# Recognizing the β-sheet face of CyaY

A β-sheet offers a binder little to enclose. On the iron donor protein CyaY from Alphaproteobacteria, the site was a set of strands and loops where aliphatic and aromatic side chains lay among serines, histidines and charges. A helical minibinder of 94 residues had to cover the nonpolar parts without stranding the polar ones.

Target sequence: MKDNLKNIAQKTLDDFFSLIEENYEEFDVDFEEEVLKFEKDDQIYILSFHEPTSQIWLSSPISGAHHFELKDKNNSKSWFSTRDLKLNLYDLILNEINK

Starting binder: DEEEKEKVKKLAKKLIDEAFDKIIENGEDVEEEKIAHYVIVYIYKFLKKIAKENGGDGEDKKKLAKLFLKFMEIIMDEDFQEKIKEIYRERRRQ

Backbone model:
Amino acid sequence: MKDNLKNIAQKTLDDFFSLIEENYEEFDVDFEEEVLKFEKDDQIYILSFHEPTSQIWLSSPISGAHHFELKDKNNSKSWFSTRDLKLNLYDLILNEINK
Amino acid sequence: DEEEKEKVKKLAKKLIDEAFDKIIENGEDVEEEKIAHYVIVYIYKFLKKIAKENGGDGEDKKKLAKLFLKFMEIIMDEDFQEKIKEIYRERRRQ
């Protein structure tokens, strides 16, 4: 079960790596050793998977620290903030970097 | 083990102090909600620099990435997020 969450998180980070690399050329992207970083100017985003809690952790230059848990919602699994169940990981990042 | 955990905590305190020195040196009035992020970025860049200085050896990169994740575990903790703001406030008053 926890290995499945790690695999899902890894795929999530891989998908972000590809999304940013392919569609946001102004960002420098680095995905080494399970730490995803993408950077534009002085704005640096850092994502990682925290195995003990099975959470994706985001440190954002705009909104700070976030912990995301995988939730089953409407027969779809997505990563949602532990502080705000309406805040999706994908939406948070895209809203911030599309500004 | 416990001895290694204490070494990581001591190094984290040192790196947090160095990050605060950088923020204060730059004269920036950083919002309290972003202090932890700036510390995480400082530590990330510090460890990446060490990995590069060691010649980019794959084994060293893995060790440093594991160390970085331990620092994130300390700093991203919700109770510590509030504590780091207090420490920064005290430091800035000087």
């Amino acid at each position: 079960m926890k290995d499945n969450l790690k695999n899902i998180a890894q795929k999530t980070l891989d998908d972000f790596f590809s999304l940013i690399e392919e569609n946001y050329e102004e960002f420098d992207v680095d995905f080494e050793e399970e730490v995803l970083k993408f950077e534009k100017d002085d704005q640096i985003y850092i994502l990682s998977f925290h195995e003990p809690t099975s959470q994706i952790w985001l440190s954002s230059p705009i909104s700070g620290a976030h912990h995301f848990e995988l939730k089953d919602k409407n027969n779809s699994k997505s990563w949602f903030s532990t502080r705000d169940l309406k805040l999706n990981l994908y939406d948070l990042i895209l809203n911030e970097i599309n500004k | 083990d416990e001895e290694e955990k204490e070494k990581v905590k001591k190094l984290a305190k040192k790196l947090i102090d160095e990050a605060f020195d950088k923020i204060i040196e730059n004269g920036e009035d950083v919002e309290e909600e972003k202090i932890a992020h700036y510390v995480i970025v400082y530590i990330y860049k510090f460890l990446k620099k060490i990995a590069k200085e060691n010649g980019g050896d794959g084994e060293d990169k893995k060790k440093l990435a594991k160390l970085f994740l331990k620092f994130m575990e300390i700093i991203m903790d919700e109770d510590f997020q509030e504590k780091i703001k207090e420490i920064y406030r005290e430091r800035r008053r000087q």

All structures and outcomes described here were computed, and none was measured. Each trial placed replacements in the template, meaning the best binder so far.

## The edge around the target's tryptophan

Trial 1 combined V41→P, E73→D and M76→T. The binder's V41 had touched target I44, E73 had hydrogen-bonded to target H50 and lain against W57, and M76 had covered target W57 and A65, with a backbone hydrogen bond to H67. The variant was predicted to fall far behind the template. No reliable pose emerged. Proline may have disrupted helix 2, though its effect could not be separated from the others.

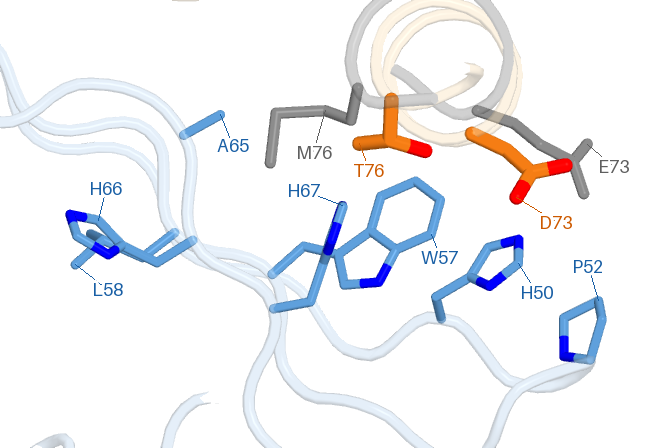
M76→T and E73→D overlaid on the earlier pose near target H50, W57 and H67, with old side chains gray, new ones orange and target residues blue. In every panel, a dashed line is a polar contact in that particular model; the text counts only contacts that most of the models share.

Trial 2 altered the same contacts around target H50 and W57 with E73→K and M76→S. Predicted affinity was greatly diminished. Both new residues touched W57, but the contacts with target H50 and A65 and the backbone bond to H67 disappeared. Serine was probably too small to cover this patch, and lysine may have contributed.

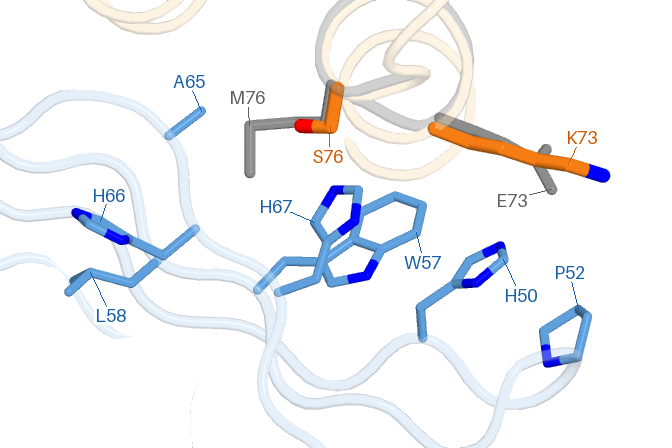
M76→S and E73→K near target H50, W57, A65 and H67.

## The central strands and the helices above them

Trial 3 introduced E33→H, K62→R and M72→F. The binder's E33 had lacked a steady partner, K62 had grazed target E33, and M72 had rested on target I46. The variant was predicted to bind more tightly and became the template. The binder's H33 met target S63, R62 formed a salt bridge with target E33, and F72 spanned target I46, S48, W57 and S59. Broader coverage and charge pairing were both plausible causes.

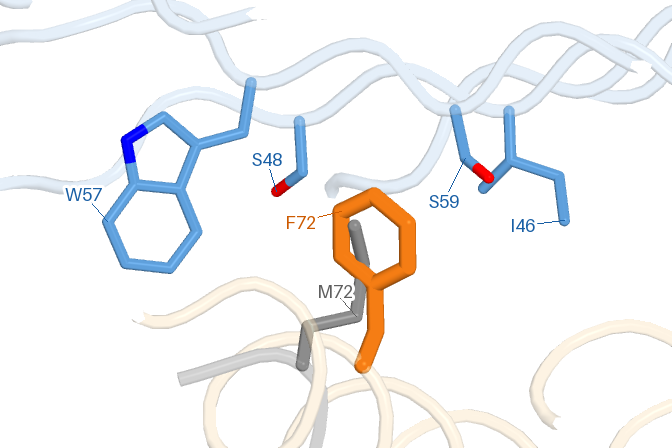
M72→F beside target I46, S48, W57 and S59.

Trial 4 made F71→L and K85→V, at positions without steady target contacts. According to the model, binding increased, and both replacements were carried forward. Neither new residue engaged the target, while the binder's F72 lost target W57 and its H37 lost a hydrogen bond to target I44. The contacts did not explain the gain.

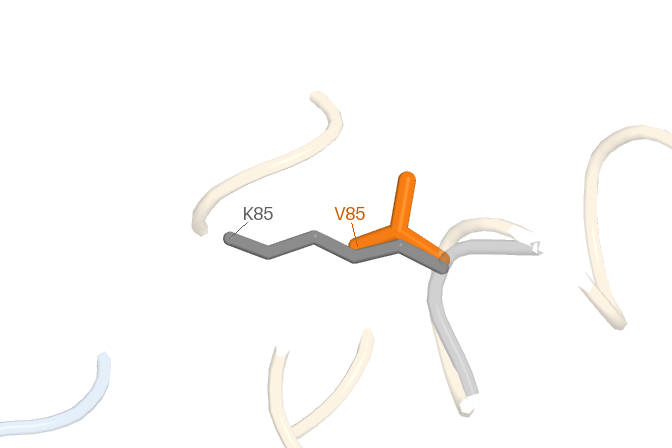
K85→V, with no target residue close enough to draw.

## The strands beside the acidic turn

Trial 5 paired K66→Y with F68→W. The binder's K66 had touched target E33, and F68 had covered target V35, K37 and I46. The pair severely compromised predicted affinity. W68 kept those partners, but Y66 had none, and the binder's A65 and L69 lost target E33 and V35. The larger ring may have displaced helix 3, or the missing positive charge may have mattered.

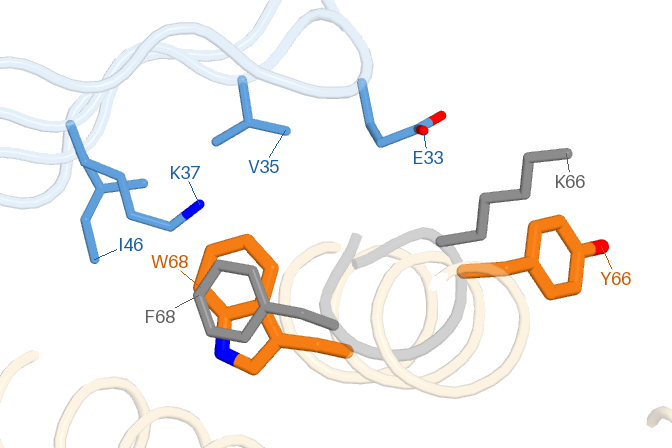
F68→W and K66→Y near target E33, V35, K37 and I46.

Trial 6 made K66→R and L69→W, whose predecessors had touched target E33 and V35, respectively. The variant was expected to trail the template. Both contacts survived, and W69 also reached target H50 and hydrogen-bonded to S48. The added contacts did not account for the decline, though the bulky indole may have fitted awkwardly.

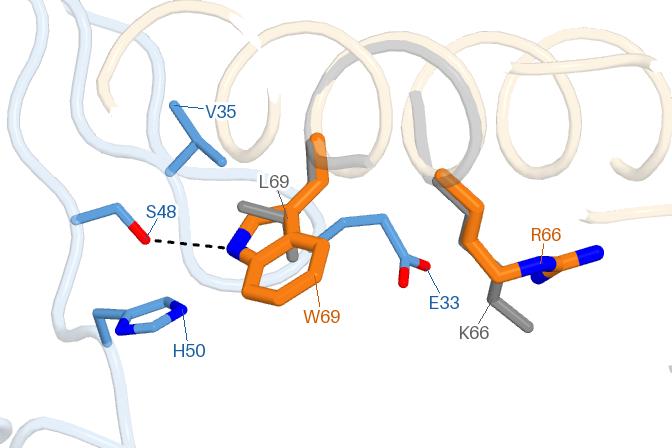
L69→W and K66→R near target E33, V35, S48 and H50.

## Across the middle of the sheet

Trial 7 combined D1→G, at a terminus with no steady contact, and F72→M, where the ring had rested on target I46. Predicted affinity was diminished. G1 remained unengaged, and M72 lost I46, only brushing target S48 and W57. This suggested that a rigid ring covered the sheet better than a flexible chain, although the terminal replacement was not tested separately.

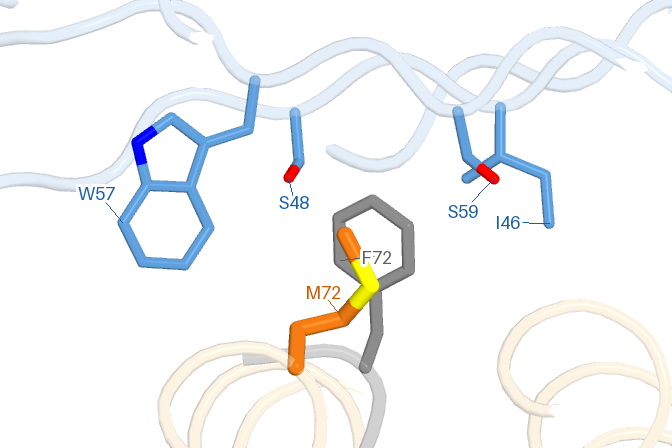
F72→M beside target I46, S48, W57 and S59.

Trial 8 introduced R62→K, L69→E and M76→S. The binder's R62 had touched target E33, L69 had touched target V35, and M76 had covered target W57, L58, S59 and A65. The variant was predicted to bind far more weakly. K62 and E69 kept their partners, but S76 retained only W57 and the backbone bond to target H67. Lost coverage and a carboxylate against valine were both likely burdens.

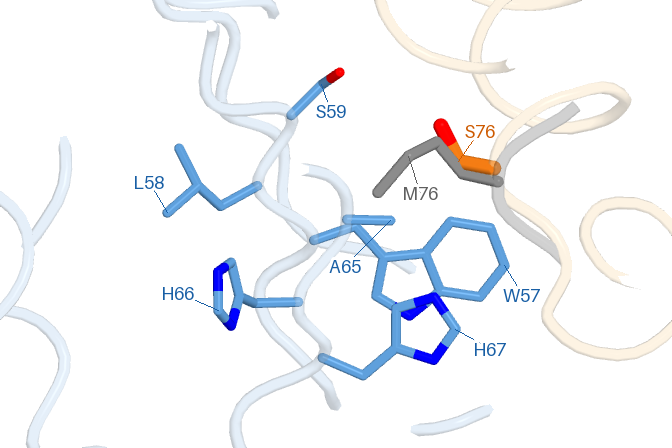
M76→S near target W57, L58, S59, A65 and H67.

## The margins of the site

Trial 9 made E73→D and E78→T. The binder's E73 had lain against target H50 and W57, and E78 had grazed target H67. In the model, binding was essentially unaffected, and the template stayed. Both shorter residues preserved those contacts, which implied that E73→D alone had not caused the first trial's result.

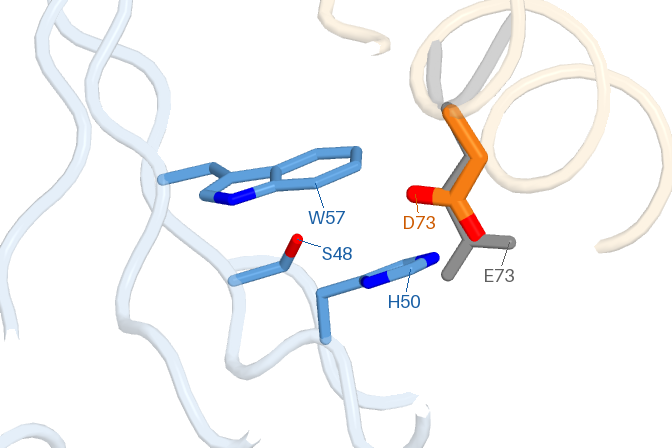
E73→D near target S48, H50 and W57.

Trial 10 paired I40→F with K61→Q. The binder's I40 had brushed target I46 and S59, and K61 had brushed target E32. The pair compromised predicted affinity. F40 settled against I46 and S59, but Q61 had no partner, and the binder's H37 lost target I44, S60 and its hydrogen bond to S59. The ring may have crowded H37, and removing a positive charge near target E32 may also have hurt.

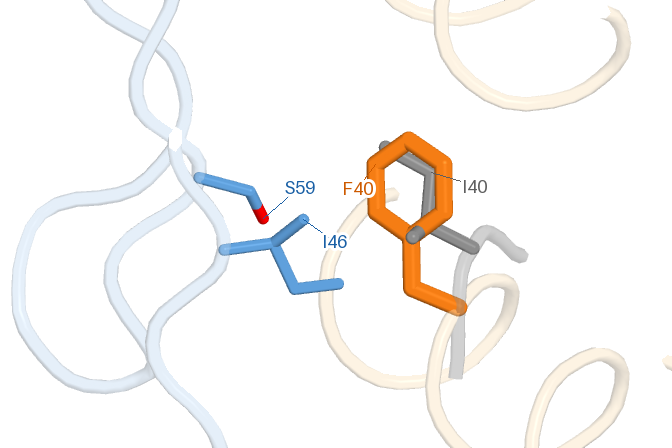
I40→F beside target I46 and S59.

Trial 11 combined H33→Q, A65→I and E78→M. The old residues had touched target S63, target E32 and E33, and, faintly, target H67, respectively. The variant was expected to stand about level with the template, which was kept. I65 added target V35, and M78 met target H67 and T82. However, Q33 only skimmed its loop and several other contacts lapsed, so gains and losses may have cancelled.

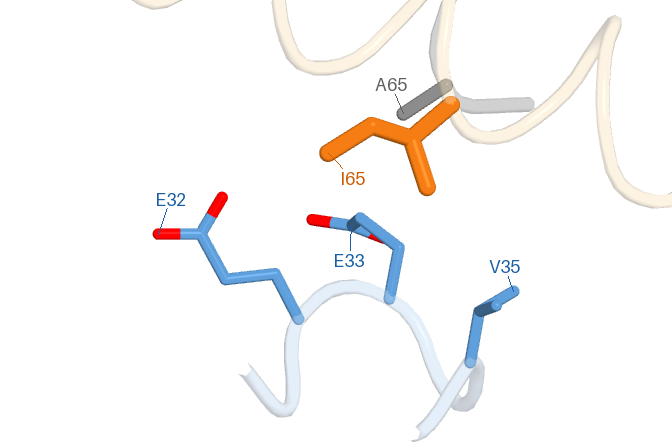
A65→I near target E32, E33 and V35.

## The serine loop and the flanks of the sheet

Trial 12 introduced H37→S, Y44→R and M76→F. The binder's H37 had touched target I44, S60 and P61 and hydrogen-bonded to S59. Y44 had rested on target K37 and I44, and M76 on the patch around target W57. Predicted affinity was diminished. F76 kept methionine's partners and R44 formed a salt bridge with target E39, but S37 retained only the hydrogen bond. Losing the histidine's packing was a plausible cause.

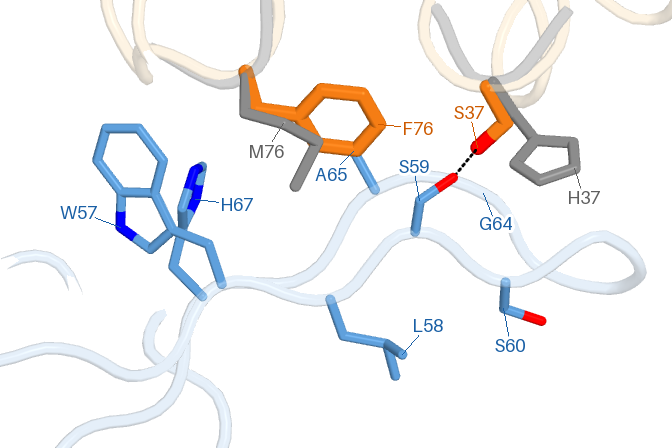
M76→F and H37→S near target W57, L58, S59, S60 and A65.

Trial 13 made H33→I, V41→L and R62→H, whose predecessors had touched target S63, I44 (faintly) and E33, respectively. Variant and template were predicted to bind about equally, so the template remained. Each position kept its partner, with H62 hydrogen-bonding to target E33, which perhaps preserved the fit.

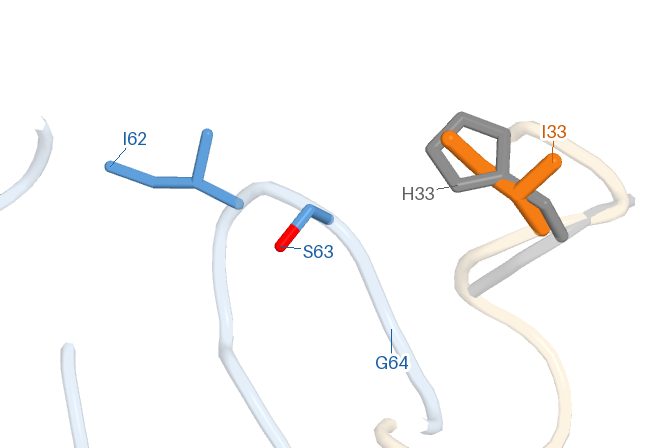
H33→I near target I62, S63 and G64.

Trial 14 combined H33→S, Y44→L and L69→Y. The binder's H33 had touched target S63, Y44 target K37 and I44, and L69 target V35. The model left binding about unchanged, and nothing was carried forward. S33 only grazed the loop and L44 lost I44, while Y69 added target S48 and a hydrogen bond to the backbone of F49. Tyrosine's reach may have offset the losses.

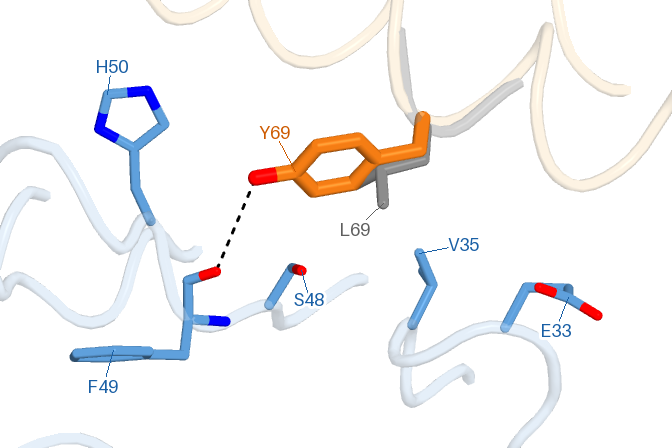
L69→Y near target V35, S48, F49 and H50.

Trial 15 introduced H33→S, K66→N and D77→L. The binder's H33 had touched target S63, K66 had touched target E33, and D77 had grazed target W57 and H67. The combination compromised predicted affinity. L77 met W57, but S33 and N66 scarcely reached the target. Since S33 had been tolerated in other company, suspicion fell on the charge lost at 66, without clearing L77.

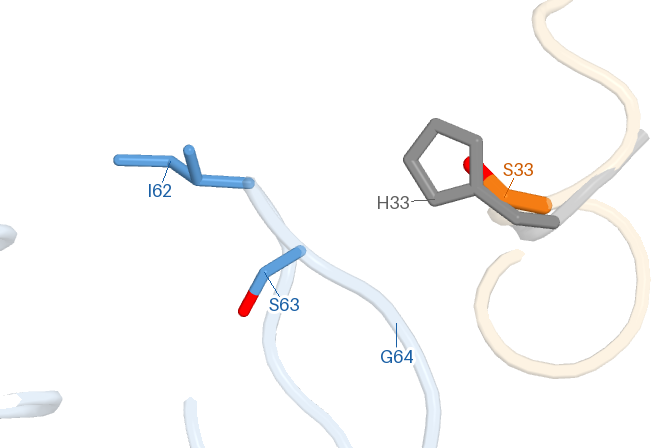
H33→S near target I62, S63 and G64.

## Around the target's histidines

Trial 16 made K66→R, D77→E and E78→F. The binder's K66 had touched target E33, D77 had grazed target W57 and H67, and E78 had grazed H67. The variant was expected to roughly match the template, which stayed. R66 formed a salt bridge with target E33, F78 lay against H67, and E77 remained marginal. Such contacts were perhaps too exposed to add much. Arginine's tolerance here also pointed toward W69 as the liability in trial 6.

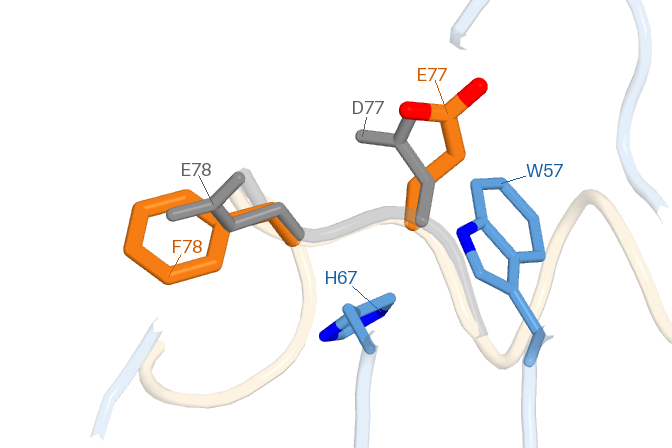
E78→F and D77→E near target W57 and H67.

Trial 17 combined K34→M, L69→I and E73→Y. The binder's K34 had touched target I62, L69 target V35, and E73 target H50 and W57. Predicted affinity was roughly retained, and the template stood. M34 spread along target P61 to G64, I69 kept V35, and Y73 hydrogen-bonded to target S48 and the backbone of F49. The binder's K66 and F68 meanwhile lost target E33 and V35, possibly cancelling any benefit.

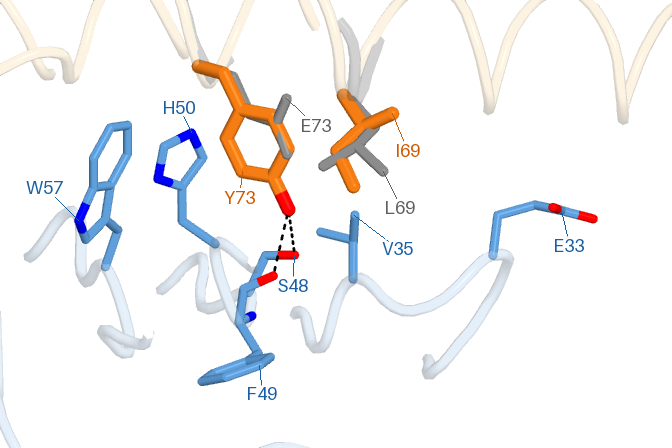
E73→Y and L69→I near target V35, S48, F49, H50 and W57.

## What the site asked of a binder

The best design came from trial 4 and carried E33→H, K62→R, F71→L, M72→F and K85→V. It had a confidently modelled interface and was predicted to bind far better than the starting binder.

Final binder: DEEEKEKVKKLAKKLIDEAFDKIIENGEDVEEHKIAHYVIVYIYKFLKKIAKENGGDGEDKRKLAKLFLKLFEIIMDEDFQEKIVEIYRERRRQ

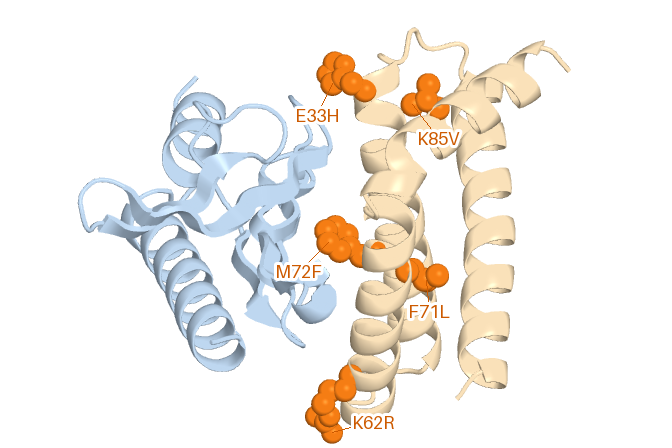
The final complex, with the target pale blue, the binder pale orange and side chains that differ from the start as orange spheres.

Because replacements came in groups, single-position preferences remained inferences. The predictions favored a nonpolar core on helix 3: F68 over target V35, K37 and I46, F72 over target I46, and M76 over the patch around target W57. Binder position 69 accepted leucine, isoleucine or tyrosine against target V35. Around this core, they favored H37 against target S59 to P61, a positive residue at 66 and arginine or histidine at 62, the last two facing target E33. Binder positions 33, 73 and 78 tolerated varied side chains.

The predictions disfavored variants with small polar residues at binder positions 37 or 76, tryptophan at 68 or 69, glutamate at 69, phenylalanine at 40, proline at 41 or a neutral residue at 66. Overall, they favored close-fitting coverage of the sheet with complementary charge at its rim, and extra contacts alone were no guarantee of improvement.